# Minibinder design review: carboxypeptidase regulatory-like domain-containing protein

The target was a carboxypeptidase regulatory-like domain-containing protein from Planctomycetaceae.

Target sequence: MRASKLFILLLLPLTGCHSGEAGPETFTVTGEVSFSGKPVETGQIVFIPASVGTQRYAAVIENGQYTCECTPGAKQVEITAYRFDESKQEPDPAEPGKTVPARVQYIPEQFNRKTTLTAEVSSGGENHFDYRLESQ

Starting binder sequence: MKIKVPMIGLNGEKVDAILDKDGDKIKLDIKIDDEKIEVDAKKFGGYYRISKIKGSKNWIVVDIIYDEDSNSILVFLFNKKTKRNILIQFPLN

The predicted pose of the binder on its target:
Amino acid sequence: MRASKLFILLLLPLTGCHSGEAGPETFTVTGEVSFSGKPVETGQIVFIPASVGTQRYAAVIENGQYTCECTPGAKQVEITAYRFDESKQEPDPAEPGKTVPARVQYIPEQFNRKTTLTAEVSSGGENHFDYRLESQ
Amino acid sequence: MKIKVPMIGLNGEKVDAILDKDGDKIKLDIKIDDEKIEVDAKKFGGYYRISKIKGSKNWIVVDIIYDEDSNSILVFLFNKKTKRNILIQFPLN
């Protein structure tokens, strides 16, 4: 084992910690999302701080589950989800002249654009928030 | 109108994004670290439907929406390799 590894550890890795790359302190938020009793297979969840003009935090929902990094405090929560409608075709944005099944957003607006969903993200505990959404 | 958004993602990603809006149409130029993504899209209700996309290798565009409360266009990106998320907000003010 080379003594130079201790020398390199003291000089390079600490400088390489990239202090300028660290964002605000965040905490892991997890949970499950369902709509009408079925897990949201593909969607997204957005955590919106109460303070105007602050950064929002988002994660993909996969098979009814999400993991998001989020600052502490009160959040409004917006949830959207997608499925493919095989009866409708849309132009393929990656391959001009070809089509793909339409992507349909199916979560009602009271859970996204007009959301009443909330979360209180804690710096001192577990952050697990489940959303069991129903059509209305 | 053109809006430039420089930001750092939660995992240290360097993001330089430009939105060019002309009525219901937008063009996006997004650079995340060394990955470049170009998008043409048109507004359809509360969403933007992508009509053209280039570059989207690891970072895919999950959604582009208009948020009325903030008067902003929100672009949601997901890295299919690292499973990391980035949300870019373009204020239309």

All structures and changes in binding described here were predicted by computation, and none was measured in the lab.

## The target's Glu90 and Pro93

The first mutant, I53P, replaced a binder strand residue that rested against target Pro93. The predicted interface was plausibly as stable as before, and the starting design remained the parent. The proline had no lasting contact, but new packing elsewhere, on target Thr26, Gln44 and Val60, may have compensated.

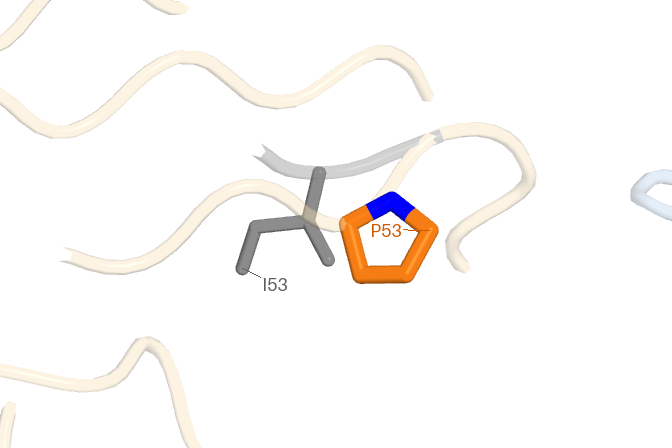
I53P, with the old binder overlaid on the new pose, the old side chain gray and the new one orange; target residues, blue in close-ups, are too distant to appear. The close-ups each come from a single predicted structure, whose polar contacts are dashed; some don't hold up in repeat predictions, and the text doesn't count them.

R49H changed a binder arginine that packed against target Glu90 and formed a salt bridge with it. Engagement was predicted to be severely impaired, and the mutation was dropped. No reliable pose emerged, but the shorter, mostly neutral histidine probably lacked the reach and charge this parent relied on.

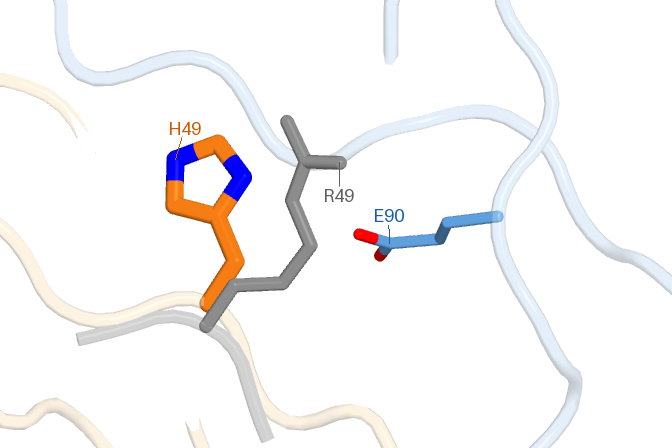
R49H beside target Glu90.

## The target's strand face

F76N+L87P altered binder Phe76, which lay against target Gln44 and Ala58, and binder Leu87, which lay against target Arg56 and Ala58. The pair weakened predicted binding and was not kept. The mutant could not be placed with confidence. Lost hydrophobic cover and a proline disrupting its strand were both plausible causes, and their effects could not be separated.

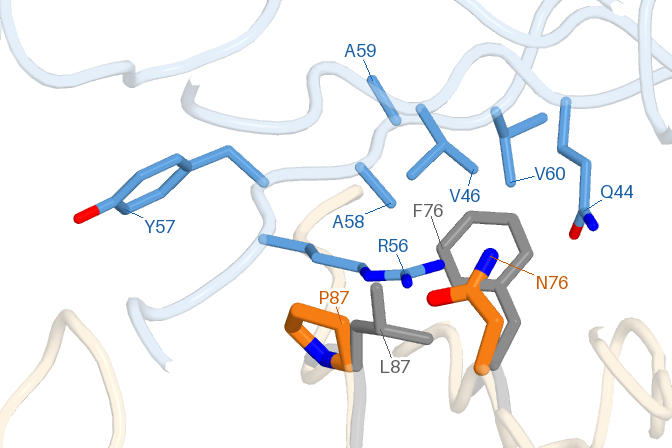
F76N+L87P overlaid on the parent's pose, near target Gln44, Val46 and Arg56 through Val60.

D63W replaced a binder aspartate that hydrogen-bonded to target Tyr82 and paired with target Arg103. Modelled engagement remained about steady, so the parent stayed. In a shifted pose, the tryptophan leaned on target Gln44 and binder Phe78 reached target Glu62, perhaps offsetting the lost polar bonds.

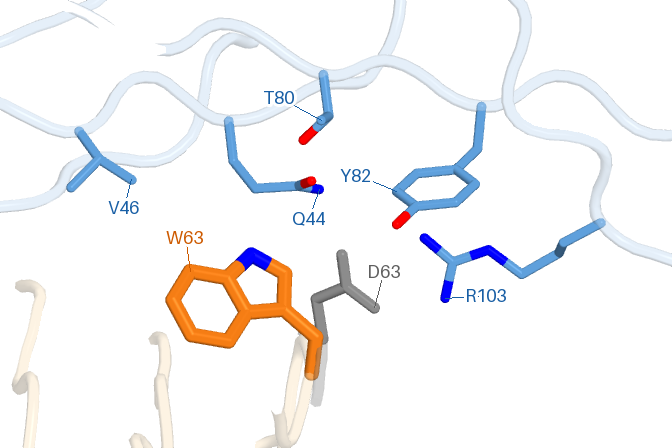
D63W among target Gln44, Val46, Thr80, Tyr82 and Arg103.

N85G removed a binder side chain that sat against target Ala58 and Ala59 and hydrogen-bonded to the backbone of target Val60. The model suggested that this greatly hindered recognition, and Asn85 was retained. There was no dependable pose to inspect, but glycine presumably could supply neither the close fit nor the amide's hydrogen bond.

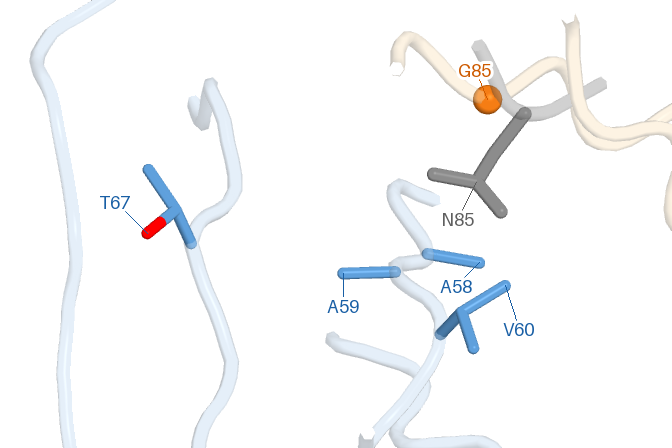
N85G with target Ala58, Ala59, Val60 and Thr67.

N85W put a large aromatic ring in place of the same asparagine, facing target Ala58 through Val60. Incorporating it sharply reduced predicted affinity, and it was set aside, again without a trustworthy pose. Since both removing and enlarging the side chain were costly, the site seemed to need a compact group able to bond to the target backbone.

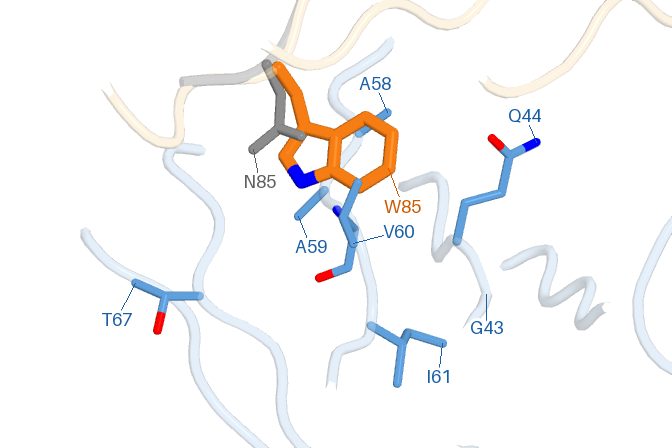
N85W overlaid on the parent's pose, with target residues including Gln44, Ala58, Ala59 and Val60.

## Around the target's Pro93 loop

K52Y changed a binder strand lysine that only grazed target Pro93. The computed interface was about as stable as before, and the parent was unchanged. The tyrosine found no consistent partner, suggesting that this position contributed little.

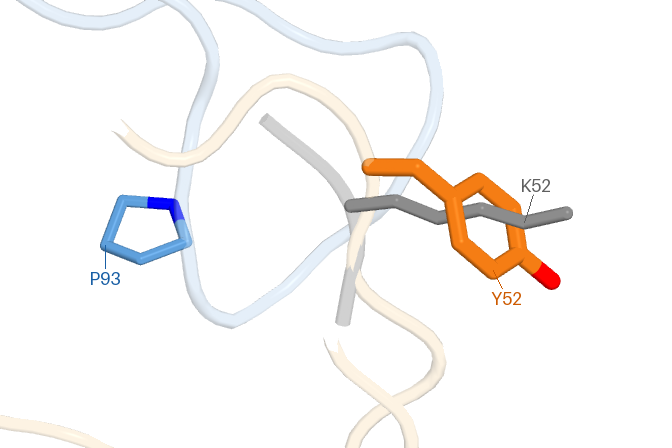
K52Y near target Pro93.

F44M replaced a binder strand phenylalanine that had no persistent contact with the target. With methionine there, engagement was predicted to be greatly enhanced, and this mutant became the parent.

The pose shifted, and Met44 settled against target Glu90 and Pro93. Binder Lys42, Arg49 and Val62 gained packing on target Pro93, Val100 and Val60, respectively, while binder Asp63 lost its bond to target Tyr82 and binder Leu87 left target Arg56. A flexible, nonpolar chain probably fitted beside the loop in a way the rigid ring could not.

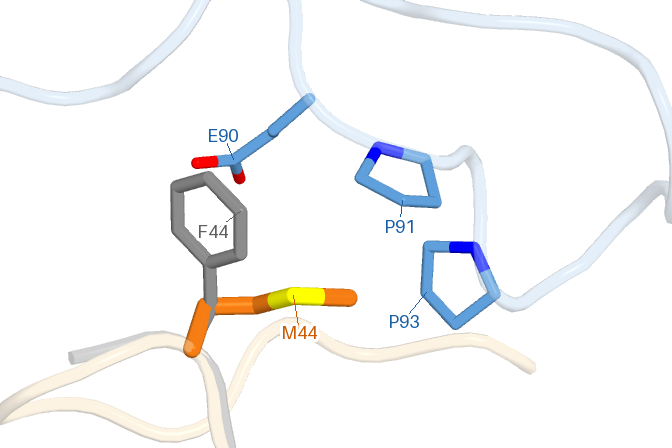
F44M with target Glu90, Pro91 and Pro93, the old binder overlaid on the new pose.

G46D+I50P changed a binder loop glycine with no stable contact and a strand isoleucine that by then only brushed target Pro93. Together they strengthened predicted binding, and both were carried forward.

Binder Asp46 formed a salt bridge with target Arg113, while binder Pro50 stayed at the margin. Binder Met44 extended onto target Pro91, binder Val62 met target Gln44, and binder Leu87 regained target Arg56. The new charge pair was a plausible explanation, but neither mutation was tested alone.

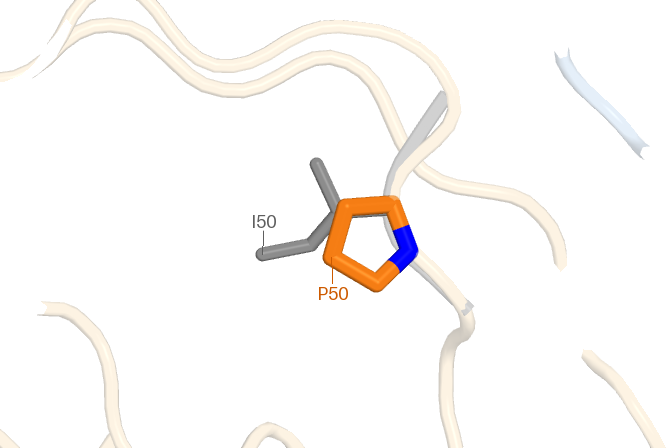
I50P, with no target residue near enough to be drawn.

M44K put a charge in place of the binder methionine lying across target Glu90, Pro91 and Pro93. Predicted engagement faded, so Met44 stayed. The lysine held no steady contact, even with target Glu90. As the pose moved, binder Ile53 reached target Pro93, but binder Tyr47 lost target Glu90 and Arg103. Flexibility alone was apparently insufficient, and the side chain probably had to be nonpolar too.

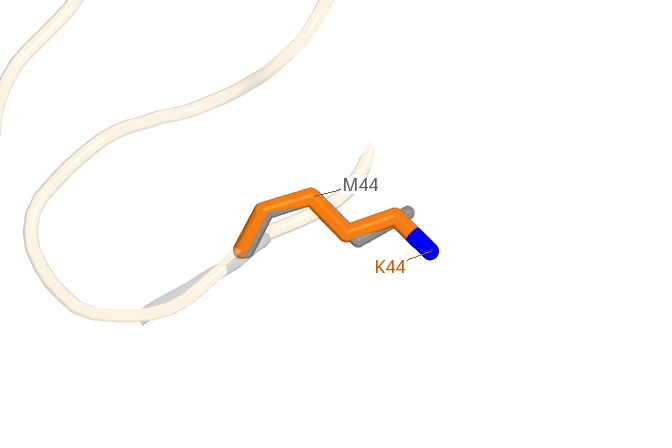
M44K, with the old binder overlaid on the new pose and no target residue within drawing range.

## The target's Thr26 edge and Gln44–Val60 patch

L10P altered a binder loop leucine that rested on target Tyr57 and Glu69. The model suggested much better recognition, and the mutant became the parent.

Pro10 kept that packing and added a backbone hydrogen bond to target Thr26. Nearby, binder Ile8 touched target Gly23 and made a backbone hydrogen bond to target Gln55. Removing the bulky leucine may have let the binder's main chain approach more closely. Binder Arg49 lost its salt bridge with target Glu90, so that pairing seemed dispensable in this background.

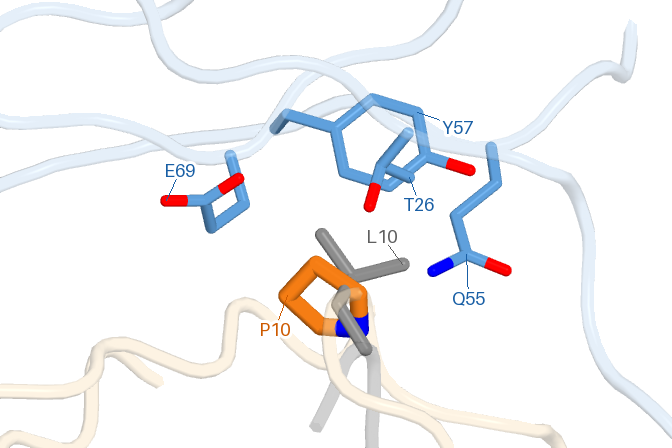
L10P with target Thr26, Gln55, Tyr57 and Glu69.

V62S replaced a binder strand valine nestled against target Gln44 and Val60. Incorporating it left expected affinity about the same, and it was not adopted. The serine hydrogen-bonded to target Gln44, and binder Arg49 regained its salt bridge. Polar contacts may have balanced the lost packing.

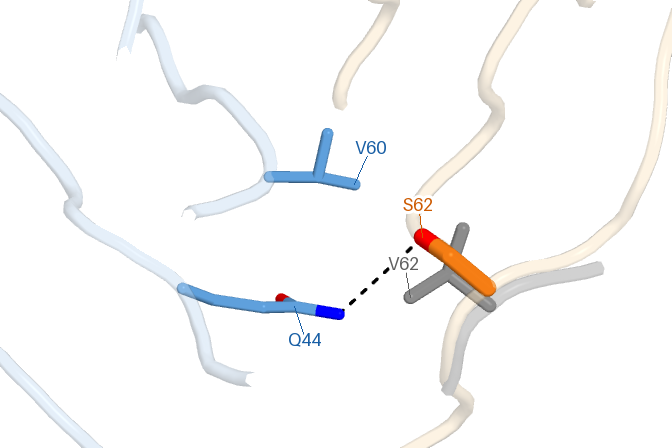
V62S beside target Gln44 and Val60.

Y47W+V62N changed that same valine along with binder Tyr47, which leaned on target Arg103. The modelled interface was plausibly as stable as the parent's, and neither mutation was kept. Trp47 covered target Phe84 as well as Arg103, while Asn62 bonded to target Gln44 and still touched Val60. The contacts did not explain why these additions brought no gain.

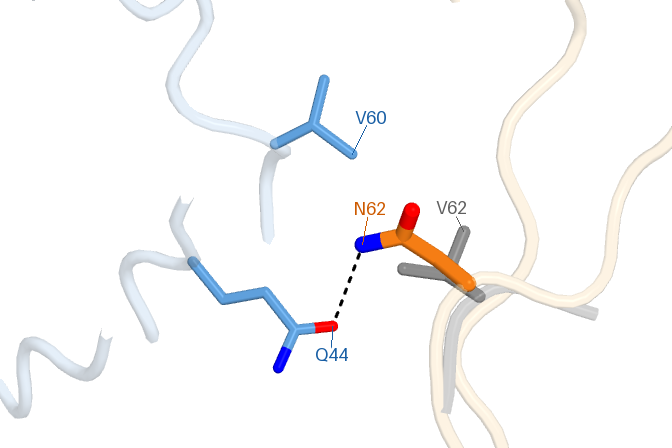
V62N beside target Gln44 and Val60.

P10G removed the binder proline that packed against target Tyr57 and Glu69 and bonded through its backbone to target Thr26. Engagement was predicted to be preserved, and Pro10 stayed in the parent. Glycine lost the packing but kept the hydrogen bond. The earlier gain over leucine therefore probably owed more to backbone access than to proline's ring or rigidity.

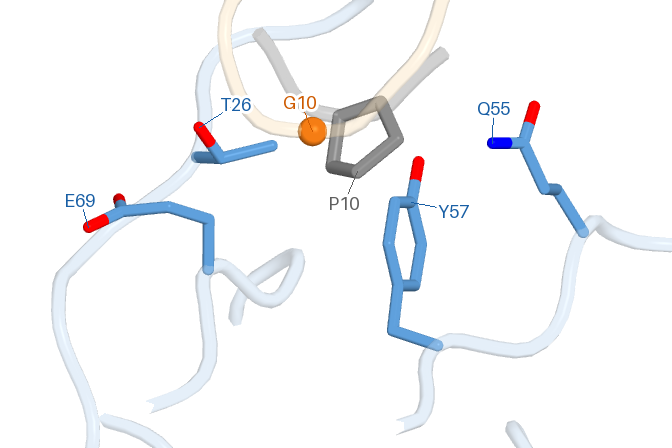
P10G with target Thr26, Gln55, Tyr57 and Glu69.

F78H exchanged the binder ring lying on target Val60 for a smaller, more polar one. It left predicted binding essentially as it was and was not carried forward. Histidine kept the contact, while binder Phe76 traded target Val46 for Ala59 and Val60. Either ring seemed adequate at position 78.

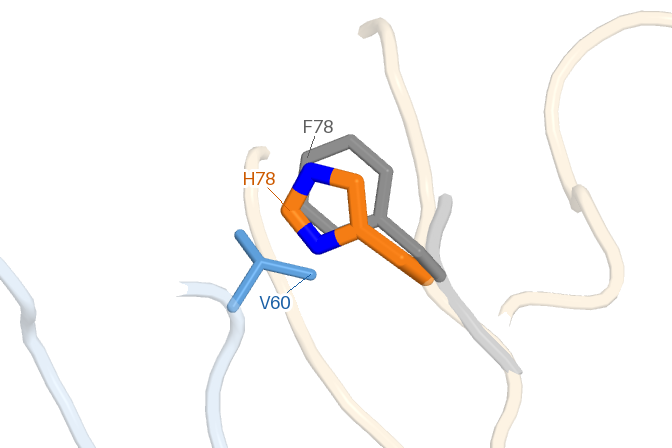
F78H next to target Val60.

## The target's Pro93 and Ala94

K42I replaced a binder strand lysine that lay against target Pro93. The mutant's computed engagement held roughly steady, and the parent was retained. Isoleucine touched both target Pro93 and Ala94, but binder Arg49 and Ser51 came away from Pro93, and binder Met44 exchanged target Glu90 for Val100. Packing around the loop appeared to be merely redistributed.

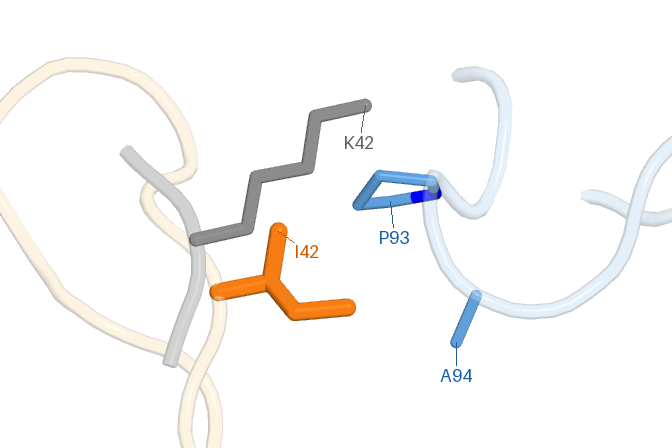
K42I with target Pro93 and Ala94.

## The whole interface

The best design in the series was L10P+F44M+G46D+I50P. It ranked far above the start in predicted binding, and its interface was modelled with confidence.

Final binder sequence: MKIKVPMIGPNGEKVDAILDKDGDKIKLDIKIDDEKIEVDAKKMGDYYRPSKIKGSKNWIVVDIIYDEDSNSILVFLFNKKTKRNILIQFPLN

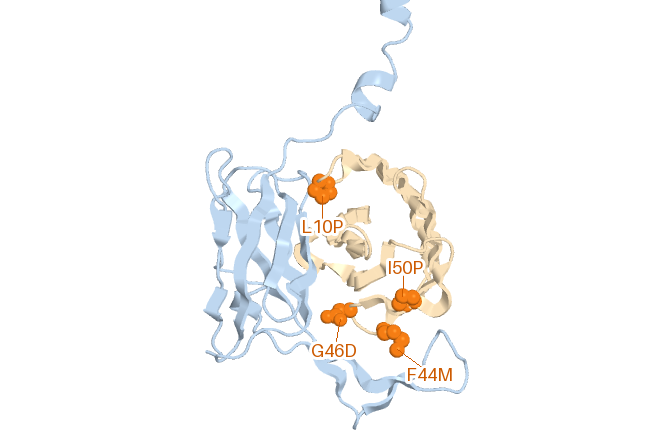
The final complex, with the target pale blue, the binder pale orange and the side chains that differ from the start as orange spheres.

On the target's strand face, the predictions favored a compact amide at binder position 85, fitted against target Ala58 and Ala59 and bonded to the Val60 backbone. They also favored keeping the hydrophobic binder residues Phe76 and Leu87 over target Ala58, although these were tested only together. Binder positions 62, 63 and 78 tolerated the alternatives tried.

At the target's Pro93 loop, the preference was for a flexible, nonpolar side chain at binder position 44 and for arginine over histidine at 49. Binder Asp46 and Pro50 were favored as a pair, though in the final model it was binder Glu68 that paired with target Arg113. Near target Thr26, the predictions favored a small residue at binder position 10 whose backbone could form a hydrogen bond, with proline and glycine serving about equally.

The binder choices they disfavored were glycine or tryptophan at 85, histidine at 49, lysine or phenylalanine at 44, leucine at 10, and F76N+L87P. Extra contact from binder positions 42 or 47 came with no predicted benefit in the mutants tried.